Scientist: The target is an SRPBCC family protein from Actinomycetes.

Target sequence: MTWPVGKLDDVRRLRALAAAYPGVLLEEAVLPAAFEDVWTVLGDPENGFPGLVPDVRSLRVTEREGERMRAMVHGRSGLRARFDMVLRPGWCLMQSRFLVFGMAAVPEGDATRFAYMAGFRVPGMRVAGPVLRRALGPVVLRRFVRRFTPPE

Starting minibinder: MPPINLEKALPKLIKKMGISPEFLFNRNFSEEEYSLIVIVVNKPEGIPELSKENRKAAKKVLKLLYEYLKKNGKPQAKEVKKLIEKIEKLD

The predicted pose of the binder on its target:
């Protein structure tokens, strides 16, 4: 490469992805836990997502090929949907017909730089995204912070 | 030449080329590969100034993009094909 290139770690990748979806929720925080501890939880979506990832009551992986998966997700809202997933250390992107969801994590010393993205894939439904963001955005990120903050 | 801000450039590339964002970001392209796509698509007149090695790398990633756009019936596939042919003309 004969010209300078900026670093594009996975949190920055998620920012760029979120910018391609007008109106999606994007929240970032530093989690007070090591990357390996964070991803031990998030790398196991059947056990790690329920109660943590919004609206996920249960998740069952129905197909897996390397880092690609298909999962059936039953939401606390009553919504059920099949999601196509990519899951690898530090990166998760899930999409259904109408929804997109993403998480990214990068080591930062003894802590983890984390980002969460959620929204609609369809432009016409993206008008609902700002309402959802306003209602749930800060609560969702606090859930991740709380989960990865040791009691004391 | 100023550094490429991939955070800003990639969403614009997605919009311009009609790419699904998931296709672009779920692939494990290097920062160099992303930069080559951005450069070639935005300034095709600069293709002759790329090294032979960079033209070969750009052609490889453009072929992946072409196959994606063709498979999904996107008219931008023709623009990418022209870029590939422009590189091949110099080789």
């Amino acid at each position: 490469m004969t010209w300078p290139v900026g670093k594009l770690d996975d949190v920055r990748r998620l920012r760029a992805l979120a910018a391609a979806y007008p109106g999606v929720l994007l929240e970032e925080a530093v989690l007070p836990a090591a990357f390996e501890d964070v991803w031990t939880v998030l790398g196991d979506p059947e056990n790690g997502f329920p109660g943590l990832v919004p609206d996920v009551r249960s998740l069952r992986v129905t197909e897996r090929e390397g880092e690609r998966m298909r999962a059936m997700v039953h939401g606390r809202s009553g919504l059920r949907a099949r999601f196509d997933m990519v899951l690898r250390p530090g990166w998760c992107l899930m999409q259904s017909r109408f929804l997109v969801f993403g998480m990214a994590a990068v080591p930062e010393g003894d802590a983890t730089r984390f980002a969460y993205m959620a929204g609609f894939r369809v432009p016409g439904m993206r008008v609902a995204g700002p309402v959802l963001r306003r209602a749930l955005g800060p609560v969702v990120l606090r859930r991740f912070v709380r989960r990865f903050t040791p009691p004391e | 030449m100023p550094p490429i801000n991939l955070e800003k450039a990639l969403p614009k590339l997605i919009k311009k080329m009609g790419i699904s964002p998931e296709f672009l970001f779920n692939r494990n392209f290097s920062e160099e590969e992303y930069s080559l796509i951005v450069i070639v698509v935005n300034k095709p007149e600069g293709i002759p100034e790329l090294s032979k090695e960079n033209r070969k790398a750009a052609k490889k990633v453009l072929k992946l993009l072409y196959e994606y756009l063709k498979k999904n019936g996107k008219p931008q596939a023709k623009e990418v094909k022209k870029l590939i042919e422009k590189i091949e003309k110099l080789d």

Colleague: All structures and binding outcomes here are computed predictions, not measurements.

Scientist: What does the binder substitution K82E do?

Colleague: Predicted affinity is essentially unchanged, so the starting sequence remains the working design. This position in helix 6 makes no steady target contact as either lysine or glutamate. Elsewhere, binder I4 loses its backbone hydrogen bond to target P4, at no apparent cost.

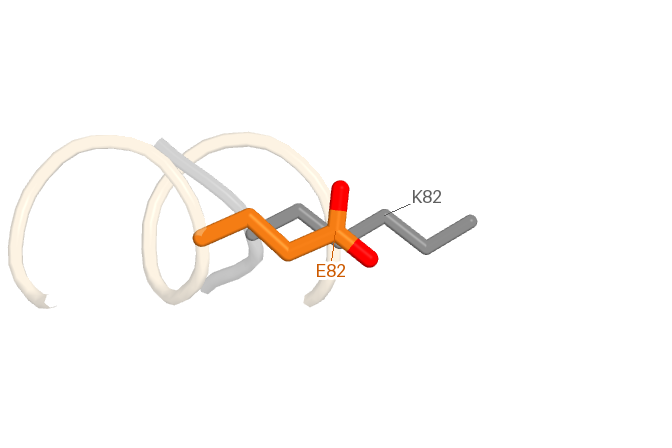
K82E, with the old side chain gray and the new one orange; target residues, blue in other close-ups, are too distant to appear. Throughout, dashed lines are the polar contacts of just the one model drawn; some don't hold up in repeat predictions, and the text doesn't count them.

Scientist: How about L6S with E7W, in helix 1?

Colleague: The pair is predicted to weaken binding sharply. Binder L6 rests against target L8, while E7 forms salt bridges with target R12 and R15. The candidate has no reliable placement, plausibly because serine offers less hydrophobic surface and tryptophan has no negative charge.

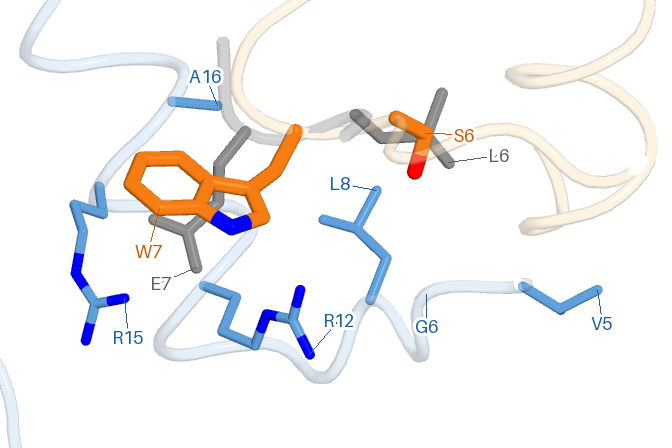
E7W and L6S, with target L8, R12 and R15.

Scientist: And I4K, E22D, F29N and N54F together?

Colleague: That candidate underperforms in silico, and its binding position is uncertain. Binder E22, in helix 2, hydrogen-bonds to target Y21 and pairs with target R121, which a shorter aspartate might struggle to reach. I4 bonds through its backbone, and F29 and N54 only graze the target, but any of the four could contribute.

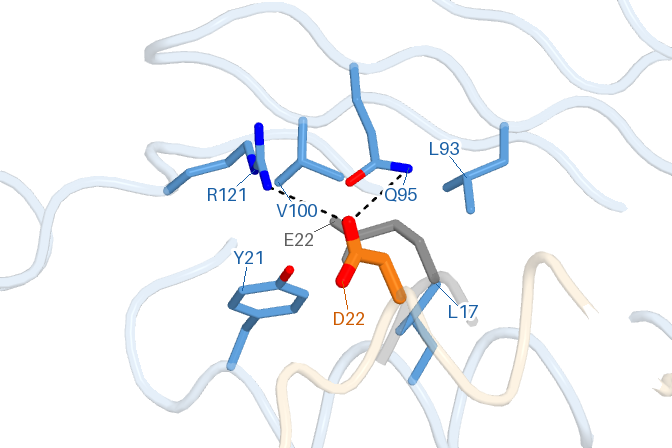
E22D, with target Y21, L93, Q95 and R121.

Scientist: What happens with I4L, P11A, E31P and I39R?

Colleague: Predicted affinity is lower, with no dependable pose. In the working design, P11 meets target A16 and A19, I39 meets target W3, and E31 hydrogen-bonds to the backbone of target L8. Proline could remove that bond, and arginine puts charge into a hydrophobic contact, though these effects can't be separated.

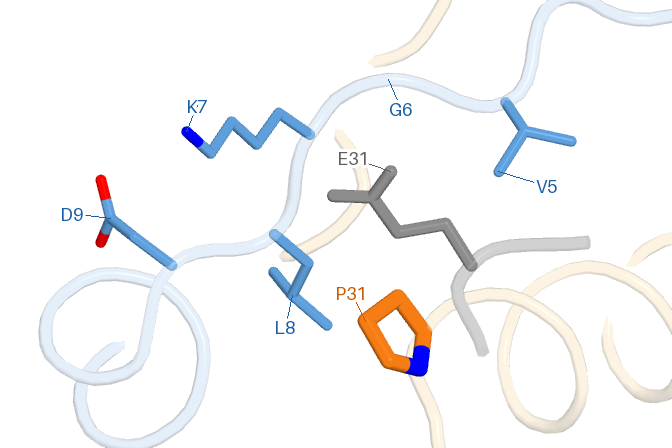
E31P, with target K7 and L8.

Scientist: What about I4Y, L6V, F25K and N54Y?

Colleague: This combination underperforms badly in silico. Binder F25, in helix 2, lies against target R13, A16 and L17. Lysine seems poorly suited to a partly hydrophobic patch beside an arginine, but the new contacts are uncertain and the other substitutions may matter too.

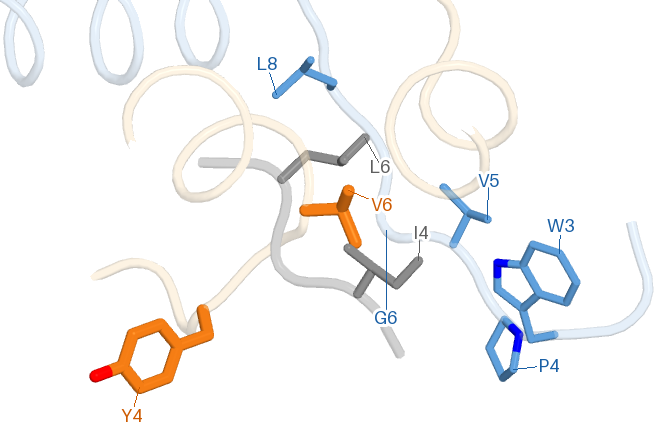
I4Y and L6V, laid onto the earlier design's pose, with target P4, G6 and L8.

Scientist: And L6H alone?

Colleague: It is predicted to weaken binding. The candidate can't be placed with confidence, but the more polar histidine is probably a poorer partner than leucine for target L8.

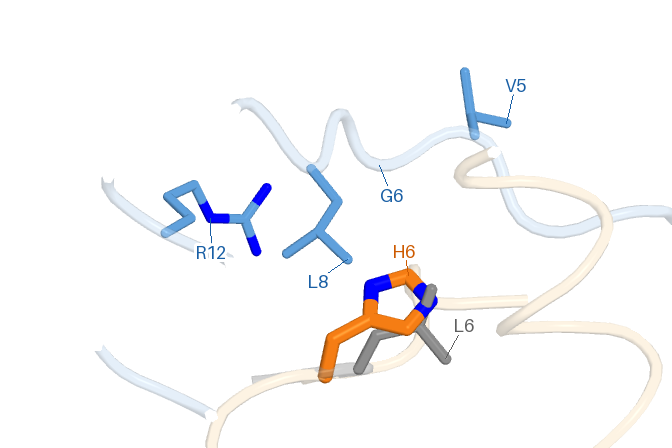
L6H, with target G6, L8 and R12.

Scientist: What does E7R do by itself?

Colleague: Predicted affinity is far lower, and no clear pose emerges. The glutamate that pairs with target R12 and R15 becomes positive, so attraction likely turns into repulsion.

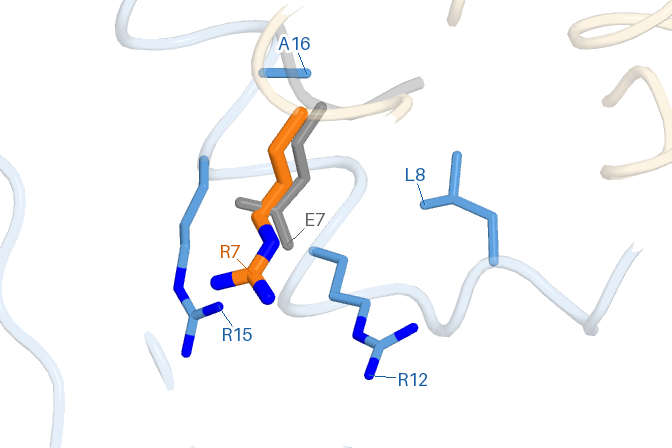
E7R, with target R12 and R15.

Scientist: How do I39V and N54E fare?

Colleague: They outperform the starting sequence in silico, and this candidate becomes the working design. In helix 3, the smaller valine keeps the contact with target W3. In helix 5, E54 packs against that same tryptophan, which asparagine only brushes. Binder F25 also gains a backbone hydrogen bond to target R13, and binder L6 reaches target G6, while the binder's first few residues lose some contacts. A better fit around W3 may explain the gain, but neither substitution is isolated.

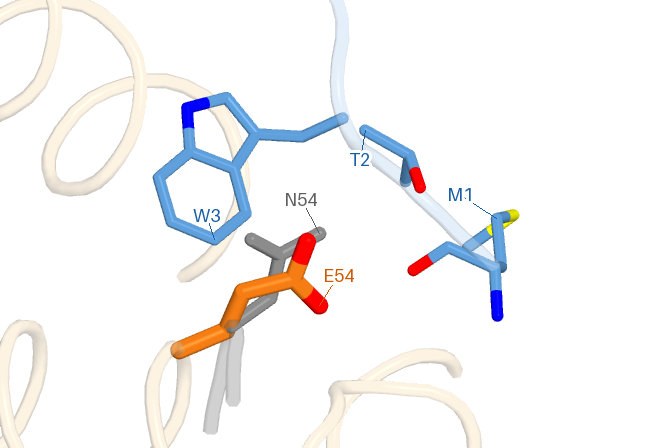
N54E, with target M1, T2 and W3.

Scientist: From there, what about M1V, I4V, E22T and F25W?

Colleague: Together they are predicted to weaken binding greatly, leaving the pose unresolved. Binder M1 and I4 both touch target P4 in the working design. Threonine can't keep E22's salt bridge to target R121, and tryptophan may be too bulky beside target A16 and L17.

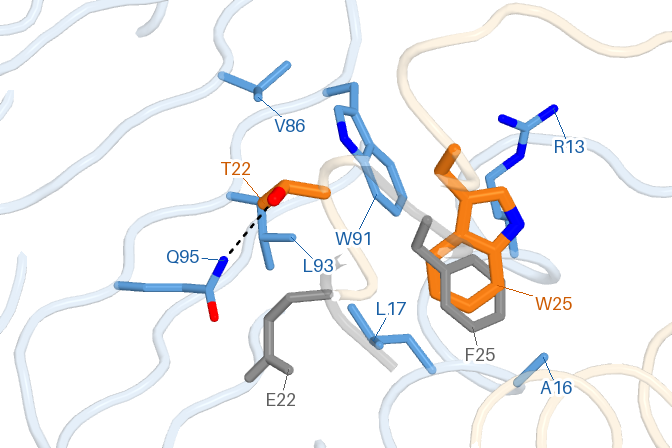
F25W and E22T, with target R13, A16, L17 and Q95.

Scientist: And F25L alone?

Colleague: Predicted affinity is higher, so L25 joins the working design. Leucine covers the same target residues, R13, A16 and L17, suggesting that a smaller hydrophobic side chain fits this patch well. Binder N26 regains a hydrogen bond to target W91 and contact with target L93, and binder Y34 settles against target R13. The gain comes despite losing position 25's backbone hydrogen bond and binder E7's salt bridge to target R12.

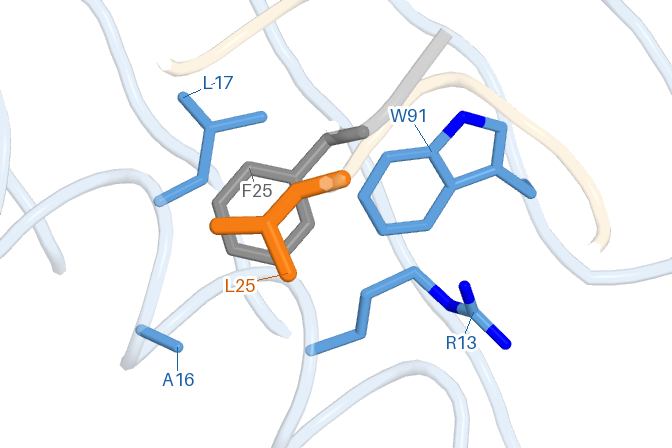
F25L, with target R13, A16, L17 and W91.

Scientist: What comes of E7W, P11W, L25F and N26L?

Colleague: The candidate strongly underperforms in silico and has no trustworthy pose. It reverses the leucine substitution and removes the side chains that bond to target R15 and W91. Tryptophan at position 11 may also crowd target A16 and A19. Each is a possible cause.

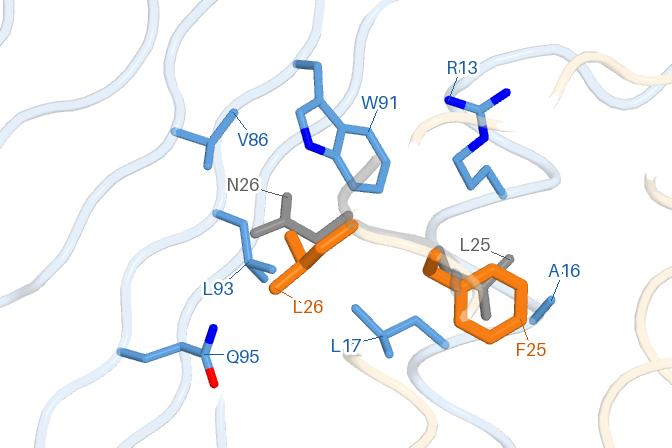
N26L and L25F, with target L17, V86, W91 and L93.

Scientist: How about I4V and N28A, both in loops?

Colleague: Predicted affinity is much lower. Position 4 only skims target P4 and G6 before and after, alanine loses N28's faint touch on target R88, and binder L36 gains contact with target W3. These small shifts don't explain the drop.

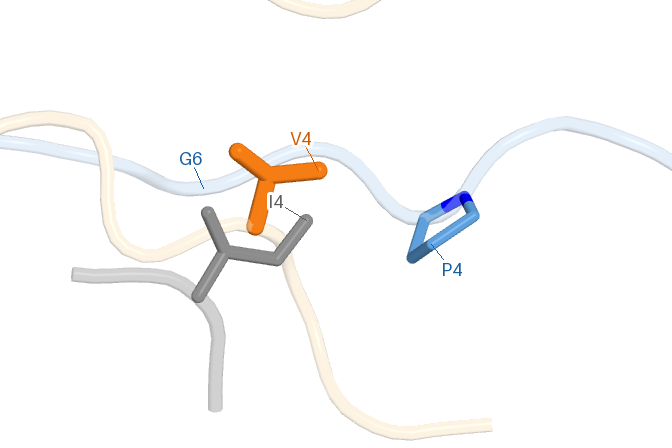
I4V, with target P4 and G6.

Scientist: And E7Y with E54Y?

Colleague: They are predicted to weaken binding severely, with no convincing placement. In the working design, E54 now only grazes target M1 and T2, whereas E7 still pairs with target R15. Losing that salt bridge is the likelier cause, consistent with the other substitutions at position 7.

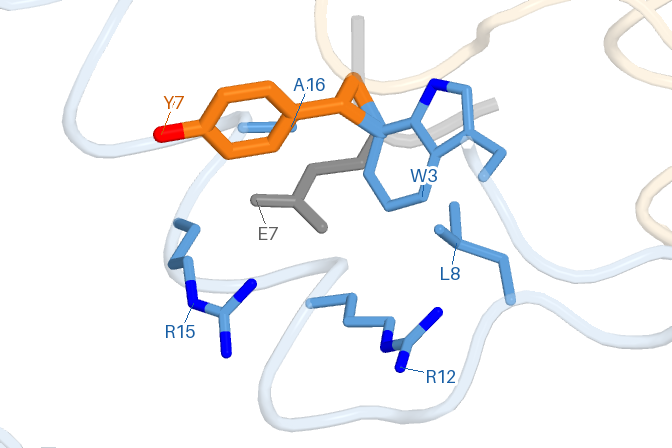
E7Y, with target R12 and R15.

Scientist: What does M1I do at the binder's N-terminus?

Colleague: It performs about equally in silico and isn't carried forward. Isoleucine lies against target W3 and P4 just as methionine does, so either hydrophobic side chain appears to serve.

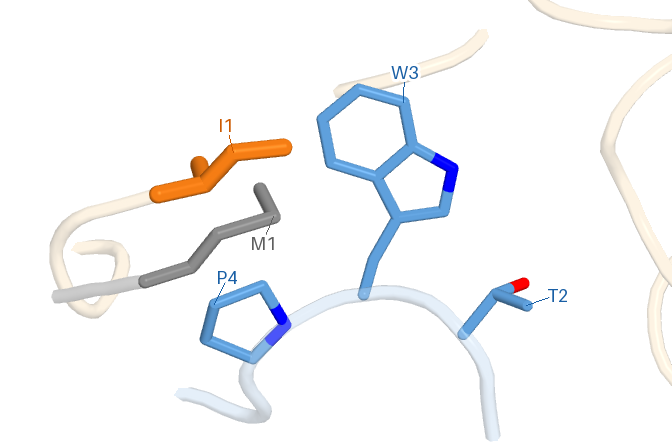
M1I, with target T2, W3 and P4.

Scientist: What about G46A, E54Q, L65I and K82E?

Colleague: This set is predicted to strengthen binding, and all four enter the working design. In helix 4, alanine adds a methyl group and packs against target W3, which glycine hardly reaches. Binder E49 also gains contact with W3, while Q54 only brushes it. Positions 65 and 82 make no steady target contact before or after. Closer packing around the tryptophan is a reasonable explanation, though no single substitution can take the credit.

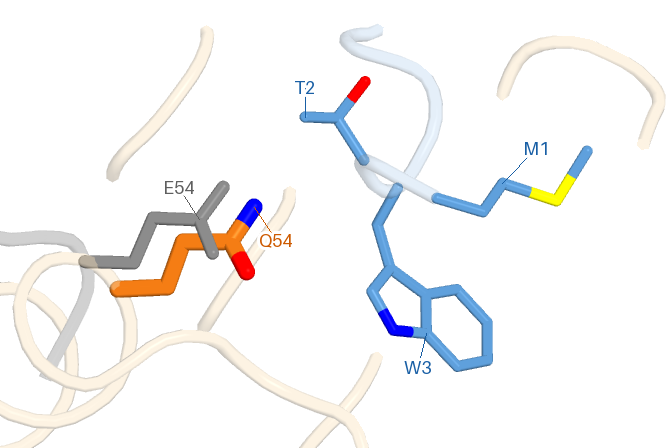
E54Q, with target M1, T2 and W3.

Scientist: Which design is best overall?

Colleague: That last candidate, carrying F25L, I39V, G46A, N54Q, L65I and K82E relative to the start. Its predicted affinity is far higher than the starting design's, and its interface is modelled with confidence.

Final sequence: MPPINLEKALPKLIKKMGISPEFLLNRNFSEEEYSLIVVVVNKPEAIPELSKEQRKAAKKVLKLIYEYLKKNGKPQAKEVKELIEKIEKLD

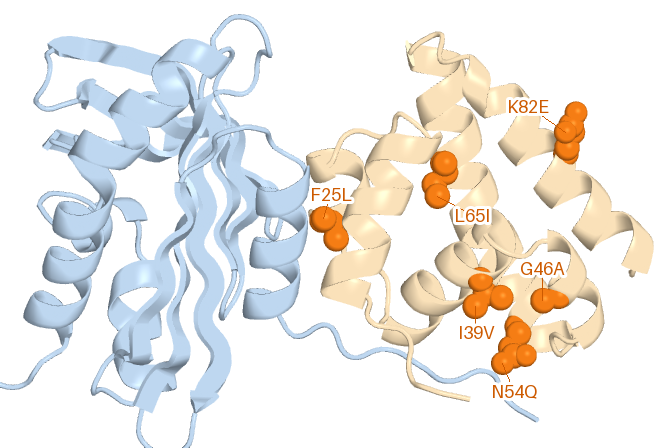
The final complex, with the target pale blue, the binder pale orange and side chains that differ from the start as orange spheres.

Scientist: So what does this target want from a binder?

Colleague: The predictions favor a negative charge at binder position 7, facing target R15, and leucines at position 6, against target L8, and position 25, against target R13, A16 and L17. Single substitutions support each of these. They also favor close, largely hydrophobic packing around target W3, supplied by binder M1, V39, A46, E49 and L50, although the gains there come from combined substitutions.

Polar binder side chains supply hydrogen bonds in the final model: E22 to target Y21, N26 to target W91, E31 to the backbone of target L8, and Y34 to target R13. Binder P11, I14 and P21 cover the target's helical alanines.

The predictions disfavor arginine at position 7 and histidine at position 6. Less certainly, because other substitutions accompany them, they argue against aromatics at 7, lysine or tryptophan at 25, and replacing E22, N26 or E31. Even the lightly contacting loop residues I4 and N28 deserve care, since changing them together sharply lowers predicted affinity.